Q: How does a binder grip a site where greasy side chains, which favor burial, lie among acidic ones, which favor water? Here the target is an MPN domain-containing protein from Paenibacillus.

Its sequence is: MDAIHMTAQAYRDMVGHCIKEKPMEACGLLSGRDGVAARCWRIRNEEQSPVAFTMDGEELSRALRDMESLGEQLLGLYHSHPSGSPYPSPFDVEHAVFSCSYLIISLRRIRPRVRSFRIAEGTIKEEQILLVSL

The starting nanobody is: ELQLVESGGGLVQAGGSLTVSCAASGFPISDYPMGWSRQAPGKERELVAGILSDTLLLYADTVKGRFTISRDNAKNTLYLQMNSLKPEDTAMYYCARLEISGGQLRPAKDYWGQGTQVTVSG

Co-folded model of the target and the binder:
Amino acid sequence: MDAIHMTAQAYRDMVGHCIKEKPMEACGLLSGRDGVAARCWRIRNEEQSPVAFTMDGEELSRALRDMESLGEQLLGLYHSHPSGSPYPSPFDVEHAVFSCSYLIISLRRIRPRVRSFRIAEGTIKEEQILLVSL
Amino acid sequence: ELQLVESGGGLVQAGGSLTVSCAASGFPISDYPMGWSRQAPGKERELVAGILSDTLLLYADTVKGRFTISRDNAKNTLYLQMNSLKPEDTAMYYCARLEISGGQLRPAKDYWGQGTQVTVSG
């Protein structure tokens, strides 16, 4: 029913970023056109923490400006759980305001596990990740 | 030194309009997500509006369609235009830099002003 559509390249870039930053949480954005996430924006985790993230403000603003200049829309936010499950915390759910997808990449096992959610008004609804060609 | 100074609050009748302003110094507001929060008596602060880019604006459901956030990067000033004001909008209004942390868009804890009071009489 609900899904985020992504290119394989954006998916690999997102996961690769998260692996590279291990053991720290990584975070970033996904953007594209026509509802397809085709571009990954890697954002420095300001906290440099294995259990929390805060997106670096200057990198976030620059990514959003560049996204706008490319005519792309924000389609997802992602972050990794280097040692945790691929599920959002209660903190992630409280006060969520973005209408885009929230992706969690768990690296607690050798093979990464990625899940995507819509979070609105404290309600978490998992959606599918569908890899597509442009 | 980083400083945010809110102004433009006051007493207004229900159904009226008011614009509050936030003058920033020590950093360019164009480089950060910016936003407005409010705190009513006896309530917790809530984010009411955020501007993340010129085209990515977010509003709390309680103010959608009535409030408009904007900024003037040349004046380094953030604005909140409030229309169709209700008594429930009575609060101290604060501007802040915003951050994305744990999936939330929230005010950065070190970057608050003193606030400006908006009082809506019925």

A: It has to cover nonpolar surface while leaving polar groups a partner or access to water. All structures and outcomes here are computed predictions, not measurements. Numbering runs sequentially along each chain, and each candidate is compared with the parent, the best design so far.

Q: What comes of arginine in place of Thr55 and valine in place of Leu56, in CDR2?

A: The modelled interface deteriorates, so the parent stays. Arginine keeps threonine's contact with target Glu68 and adds a backbone hydrogen bond, but valine loses leucine's light touch on target Leu64 and Leu74. Neither edit can be blamed alone.

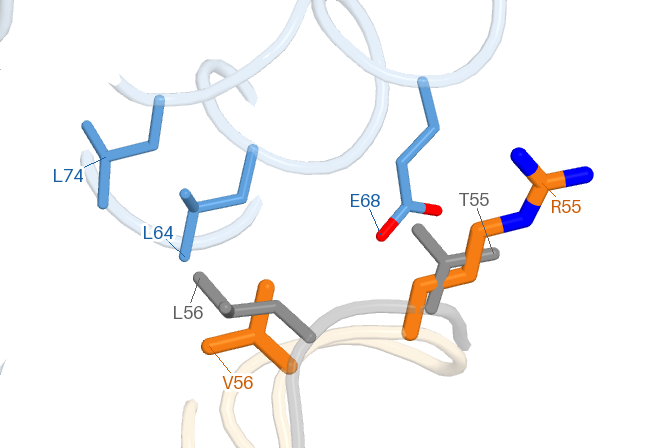
Arginine and valine in place of Thr55 and Leu56 near target Leu64, Glu68 and Leu74, with old side chains gray, new ones orange and target residues blue. These views use one predicted model apiece and draw its polar contacts as dashes; some don't hold up in repeat predictions, and the text doesn't count them.

Q: And leucine in place of Gly102, in CDR3?

A: The modelled interface deteriorates sharply, and the edit is dropped. Leucine keeps the backbone hydrogen bond with target Phe53 and adds packing against target Ala52 and Phe91, so the contacts do not explain the loss.

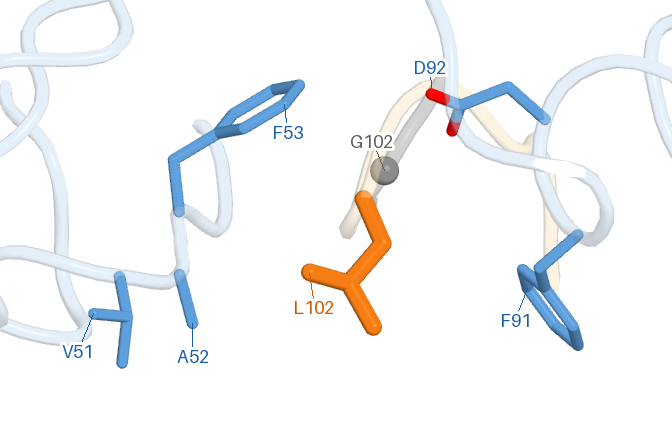
Leucine in place of Gly102, near target Ala52, Phe53 and Phe91.

Q: What about valine in place of Pro33, in CDR1?

A: This improves the modelled interface and becomes the parent. Both residues rest against target Leu60, but valine adds a backbone hydrogen bond to target Ser61. Proline has no amide hydrogen to donate, so gaining one may outweigh the neighboring contacts lost with target Gly57 and Arg65.

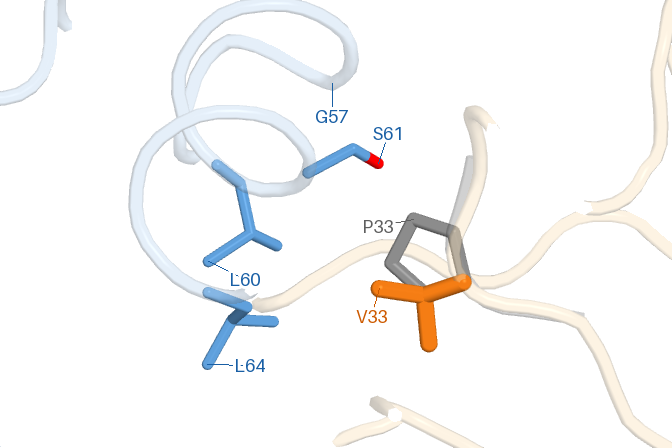
Valine in place of Pro33, near target Leu60 and Ser61.

Q: How does serine in place of Asp31, also in CDR1, fare?

A: The modelled interface is about the same, so aspartate stays. A salt bridge with target Arg65 gives way to a backbone hydrogen bond, while the bond to target Ser61 persists. The charge pair seems dispensable.

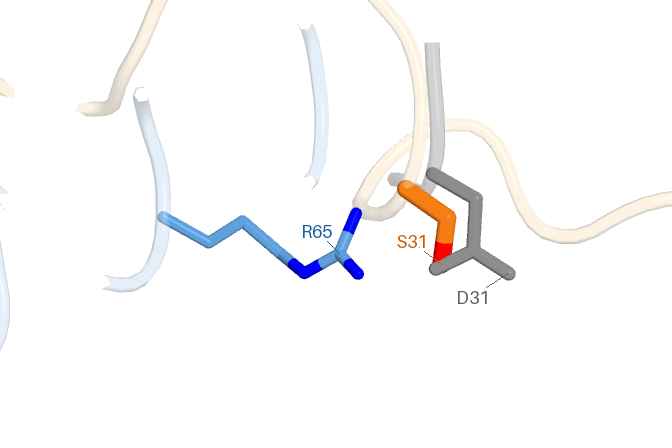
Serine in place of Asp31, near target Arg65.

Q: And tyrosine in place of Gln104, in CDR3?

A: With tyrosine the modelled interface deteriorates, and glutamine is kept. Both lie against target Phe91 and His95, but only glutamine hydrogen-bonds to the Phe91 backbone, which may account for the difference.

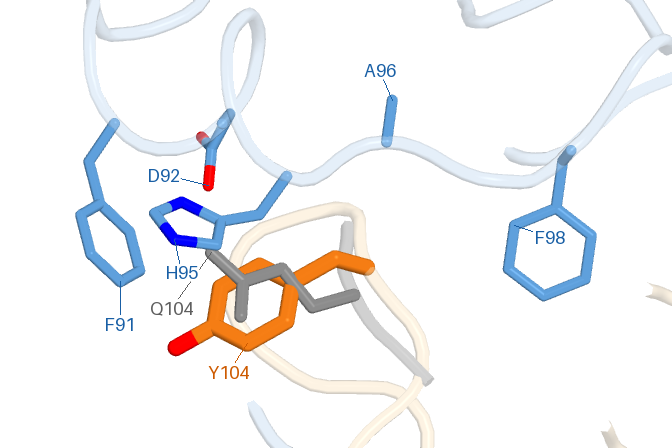
Tyrosine in place of Gln104, near target Phe91 and His95.

Q: What does glutamate in place of Ile100, in CDR3, do?

A: The modelled interface deteriorates greatly, and the parent stands. Isoleucine pairs its backbone with target Met55 and nestles among target Met55, Leu60 and Phe98. With glutamate, no reliable binding arrangement is predicted, probably because burying a charge in this greasy patch is costly.

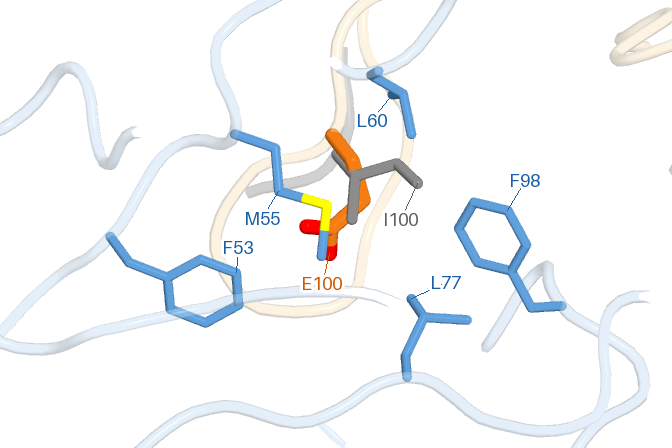
Glutamate in place of Ile100, near target Met55, Leu60 and Phe98.

Q: And tyrosine in place of Gly103, in the same loop?

A: The modelled interface improves, and tyrosine is carried forward. Glycine only grazes the target, whereas tyrosine reaches target Leu77, His79, Pro88, Asp92, Ala96, Tyr102 and Ile119, and pairs its backbone with target Val97. The ring appears to fill a vacant, largely nonpolar pocket.

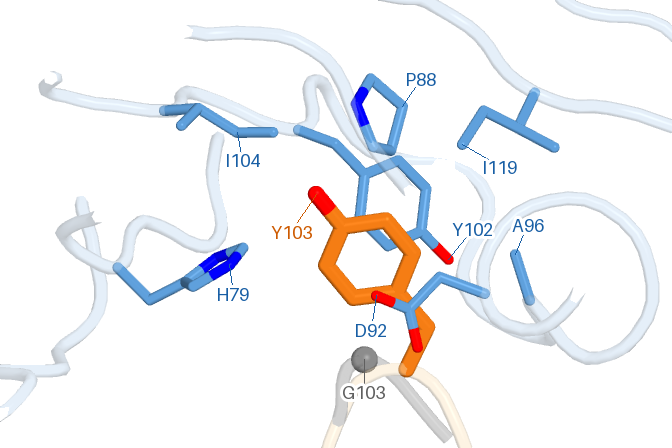
Tyrosine in place of Gly103, near target His79, Pro88, Tyr102 and Ile119.

Q: What about lysine in place of Leu58, in CDR2?

A: The modelled interface holds level, so leucine remains. Lysine still leans on target Phe98, presumably through its hydrocarbon stem, and adds a hydrogen bond to the backbone of target Val97 for no net gain.

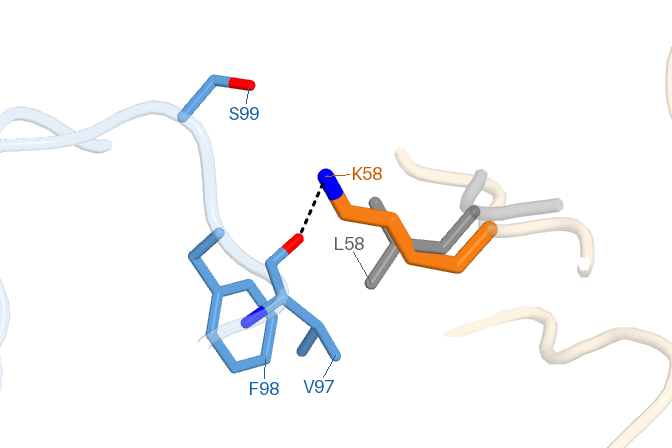
Lysine in place of Leu58, near target Val97 and Phe98.

Q: Suppose a candidate has aspartate in place of Thr55 and leucine in place of Tyr103?

A: Its modelled interface deteriorates, and neither edit is kept. Aspartate puts a negative charge beside target Glu68, which threonine only brushes. Leucine retains just target Asp92, Ala96 and Tyr102 from the pocket and loses the backbone bond. Repulsion and poorer filling could both contribute.

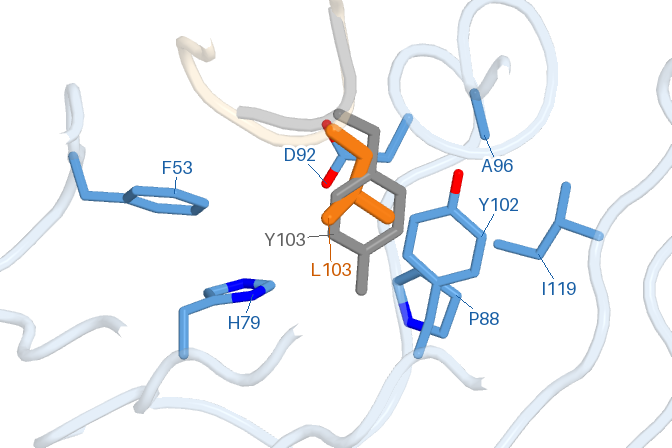
Leucine in place of Tyr103, near target Asp92, Ala96 and Tyr102.

Q: And phenylalanine in place of Leu105, in CDR3?

A: The modelled interface deteriorates markedly, so leucine stays. The ring presses on target Val97 and Phe98, which leucine merely skims, while binder Leu58 loses target Phe98 and binder Gln104 loses target Phe91. The extra bulk may displace its neighbors.

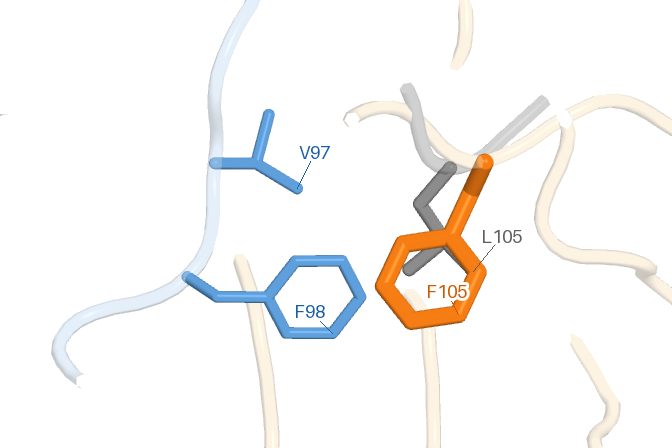
Phenylalanine in place of Leu105, near target Val97 and Phe98.

Q: What of tryptophan in place of Ile100 with asparagine in place of Tyr103?

A: The modelled interface deteriorates steeply, and both are discarded. Tryptophan keeps isoleucine's contacts and adds target Leu77, while asparagine holds only target Asp92 and Tyr102. An underfilled pocket is a plausible cause, but tryptophan's bulk cannot be ruled out.

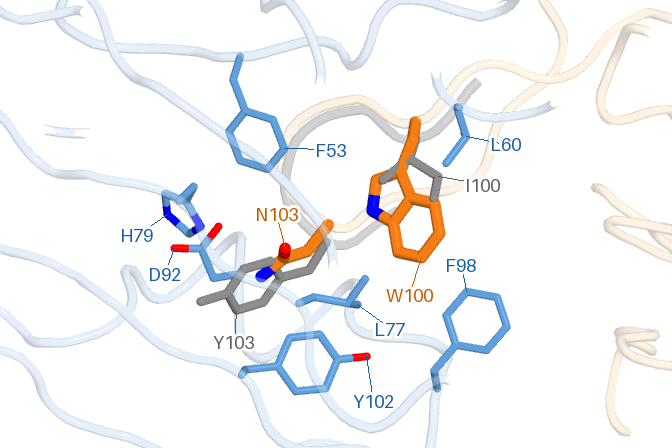
Tryptophan and asparagine in place of Ile100 and Tyr103, near target Leu60, Leu77, Asp92 and Tyr102.

Q: And serine in place of Asp31 with tryptophan in place of Tyr103?

A: Little changes in the modelled interface, and the parent stays. Serine again gives up the salt bridge. Tryptophan loses target Leu77 and the backbone bond to target Val97, but reaches target Val93, Ile104, Phe117 and Ile124, suggesting that the pocket accepts either large aromatic.

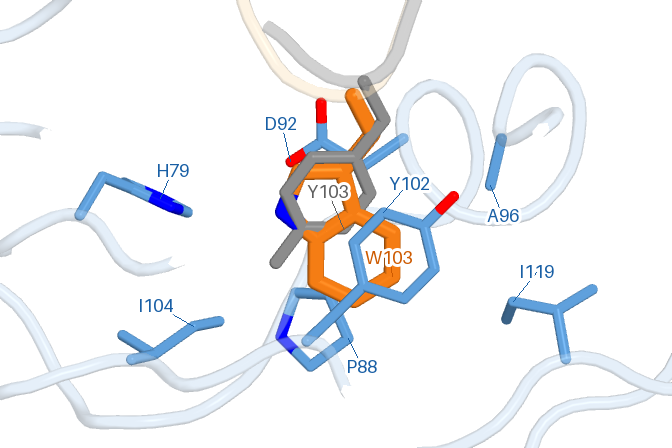
Tryptophan in place of Tyr103, near target His79, Tyr102 and Ile104.

Q: How about glutamate in place of Asp54, in CDR2, with threonine in place of Glu99, in CDR3?

A: Together they improve the modelled interface, giving a new parent. Asp54 has a backbone hydrogen bond to target Glu68 but brings like charges close, whereas Glu54 simply packs there. Thr99 gives up glutamate's contact with target Thr54, removes a charge near target Glu46 and hydrogen-bonds to the backbone of target Met55. Reduced repulsion may explain the gain, though neither edit is isolated.

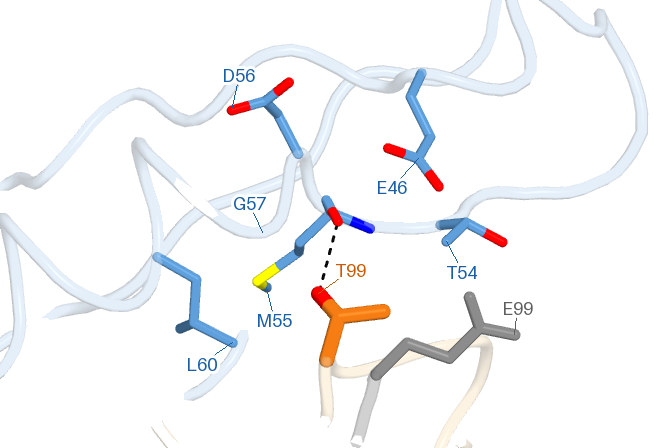
Threonine in place of Glu99, near target Glu46, Thr54 and Met55.

Q: And arginine in place of Gly102?

A: The modelled interface is essentially unchanged, so glycine remains. Arginine trades the backbone bond with target Phe53 for packing on target Phe91 and a salt bridge with target Asp92. Size alone therefore seems not to explain leucine's result here.

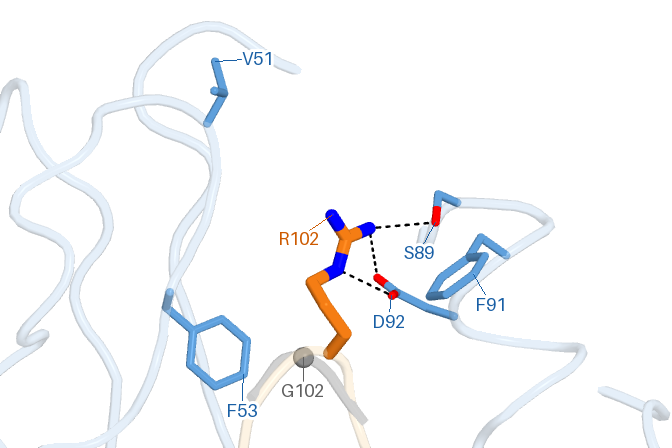
Arginine in place of Gly102, near target Phe53, Phe91 and Asp92.

Q: What does asparagine in place of Ser53, in CDR2, do?

A: It leaves the modelled interface about level and is not adopted. Serine hardly meets target Glu68, while asparagine contacts both it and target Leu64, hydrogen-bonding to the latter's backbone. The cost of shedding water may offset those gains.

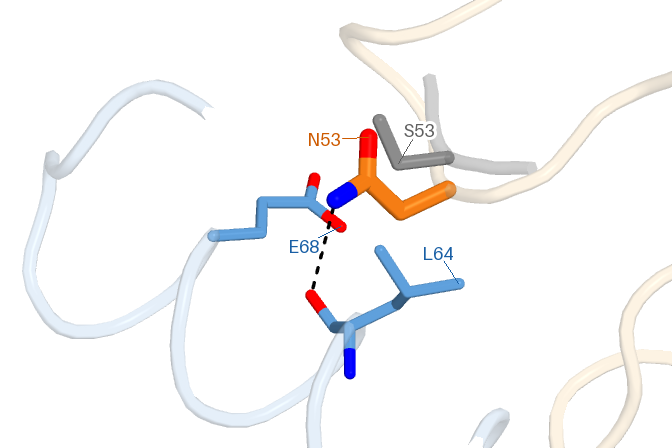
Asparagine in place of Ser53, near target Leu64 and Glu68.

Q: And phenylalanine in place of Tyr32, in CDR1?

A: The modelled interface stays much the same, and tyrosine is retained. Removing the hydroxyl ends a hydrogen bond to target Glu58 and loosens packing there and on target Ser61, so those contacts appear to matter little.

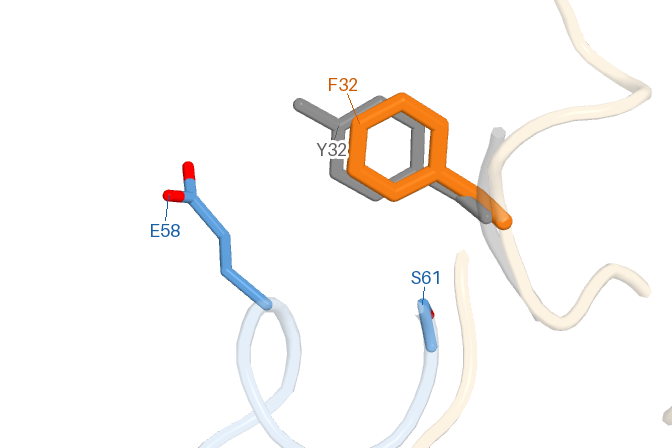
Phenylalanine in place of Tyr32, near target Glu58 and Ser61.

Q: Which design comes out best overall?

A: The one carrying Val33, Glu54, Thr99 and Tyr103, whose modelled interface improves greatly on the start and is predicted with confidence.

Its sequence is: ELQLVESGGGLVQAGGSLTVSCAASGFPISDYVMGWSRQAPGKERELVAGILSETLLLYADTVKGRFTISRDNAKNTLYLQMNSLKPEDTAMYYCARLTISGYQLRPAKDYWGQGTQVTVSG

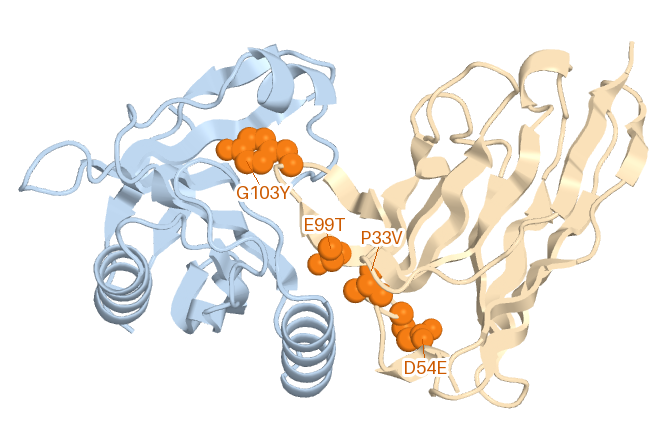
The whole final complex, with the target pale blue, the binder pale orange and side chains that differ from the start as orange spheres.

Q: What does this target want from a binder?

A: The predictions favor a CDR3 with two anchors: hydrophobic Ile100 against target Met55, Leu60 and Phe98, and a large aromatic at 103 in the pocket around target His79, Pro88 and Tyr102. Backbone hydrogen bonds support both in the best design. They also favor valine at binder position 33, offering nonpolar packing and a free backbone amide, and the Glu54 and Thr99 pair, which appears to ease repulsion from target acids.

They disfavor glutamate at binder position 100, leucine at 102, tyrosine at 104 and phenylalanine at 105. Smaller residues at 103 and an acid at 55 also look unfavorable, though that evidence comes mainly from paired edits. Binder positions 31, 32, 53 and 58 tolerate the edits tried, and added contacts alone do not ensure better predicted binding.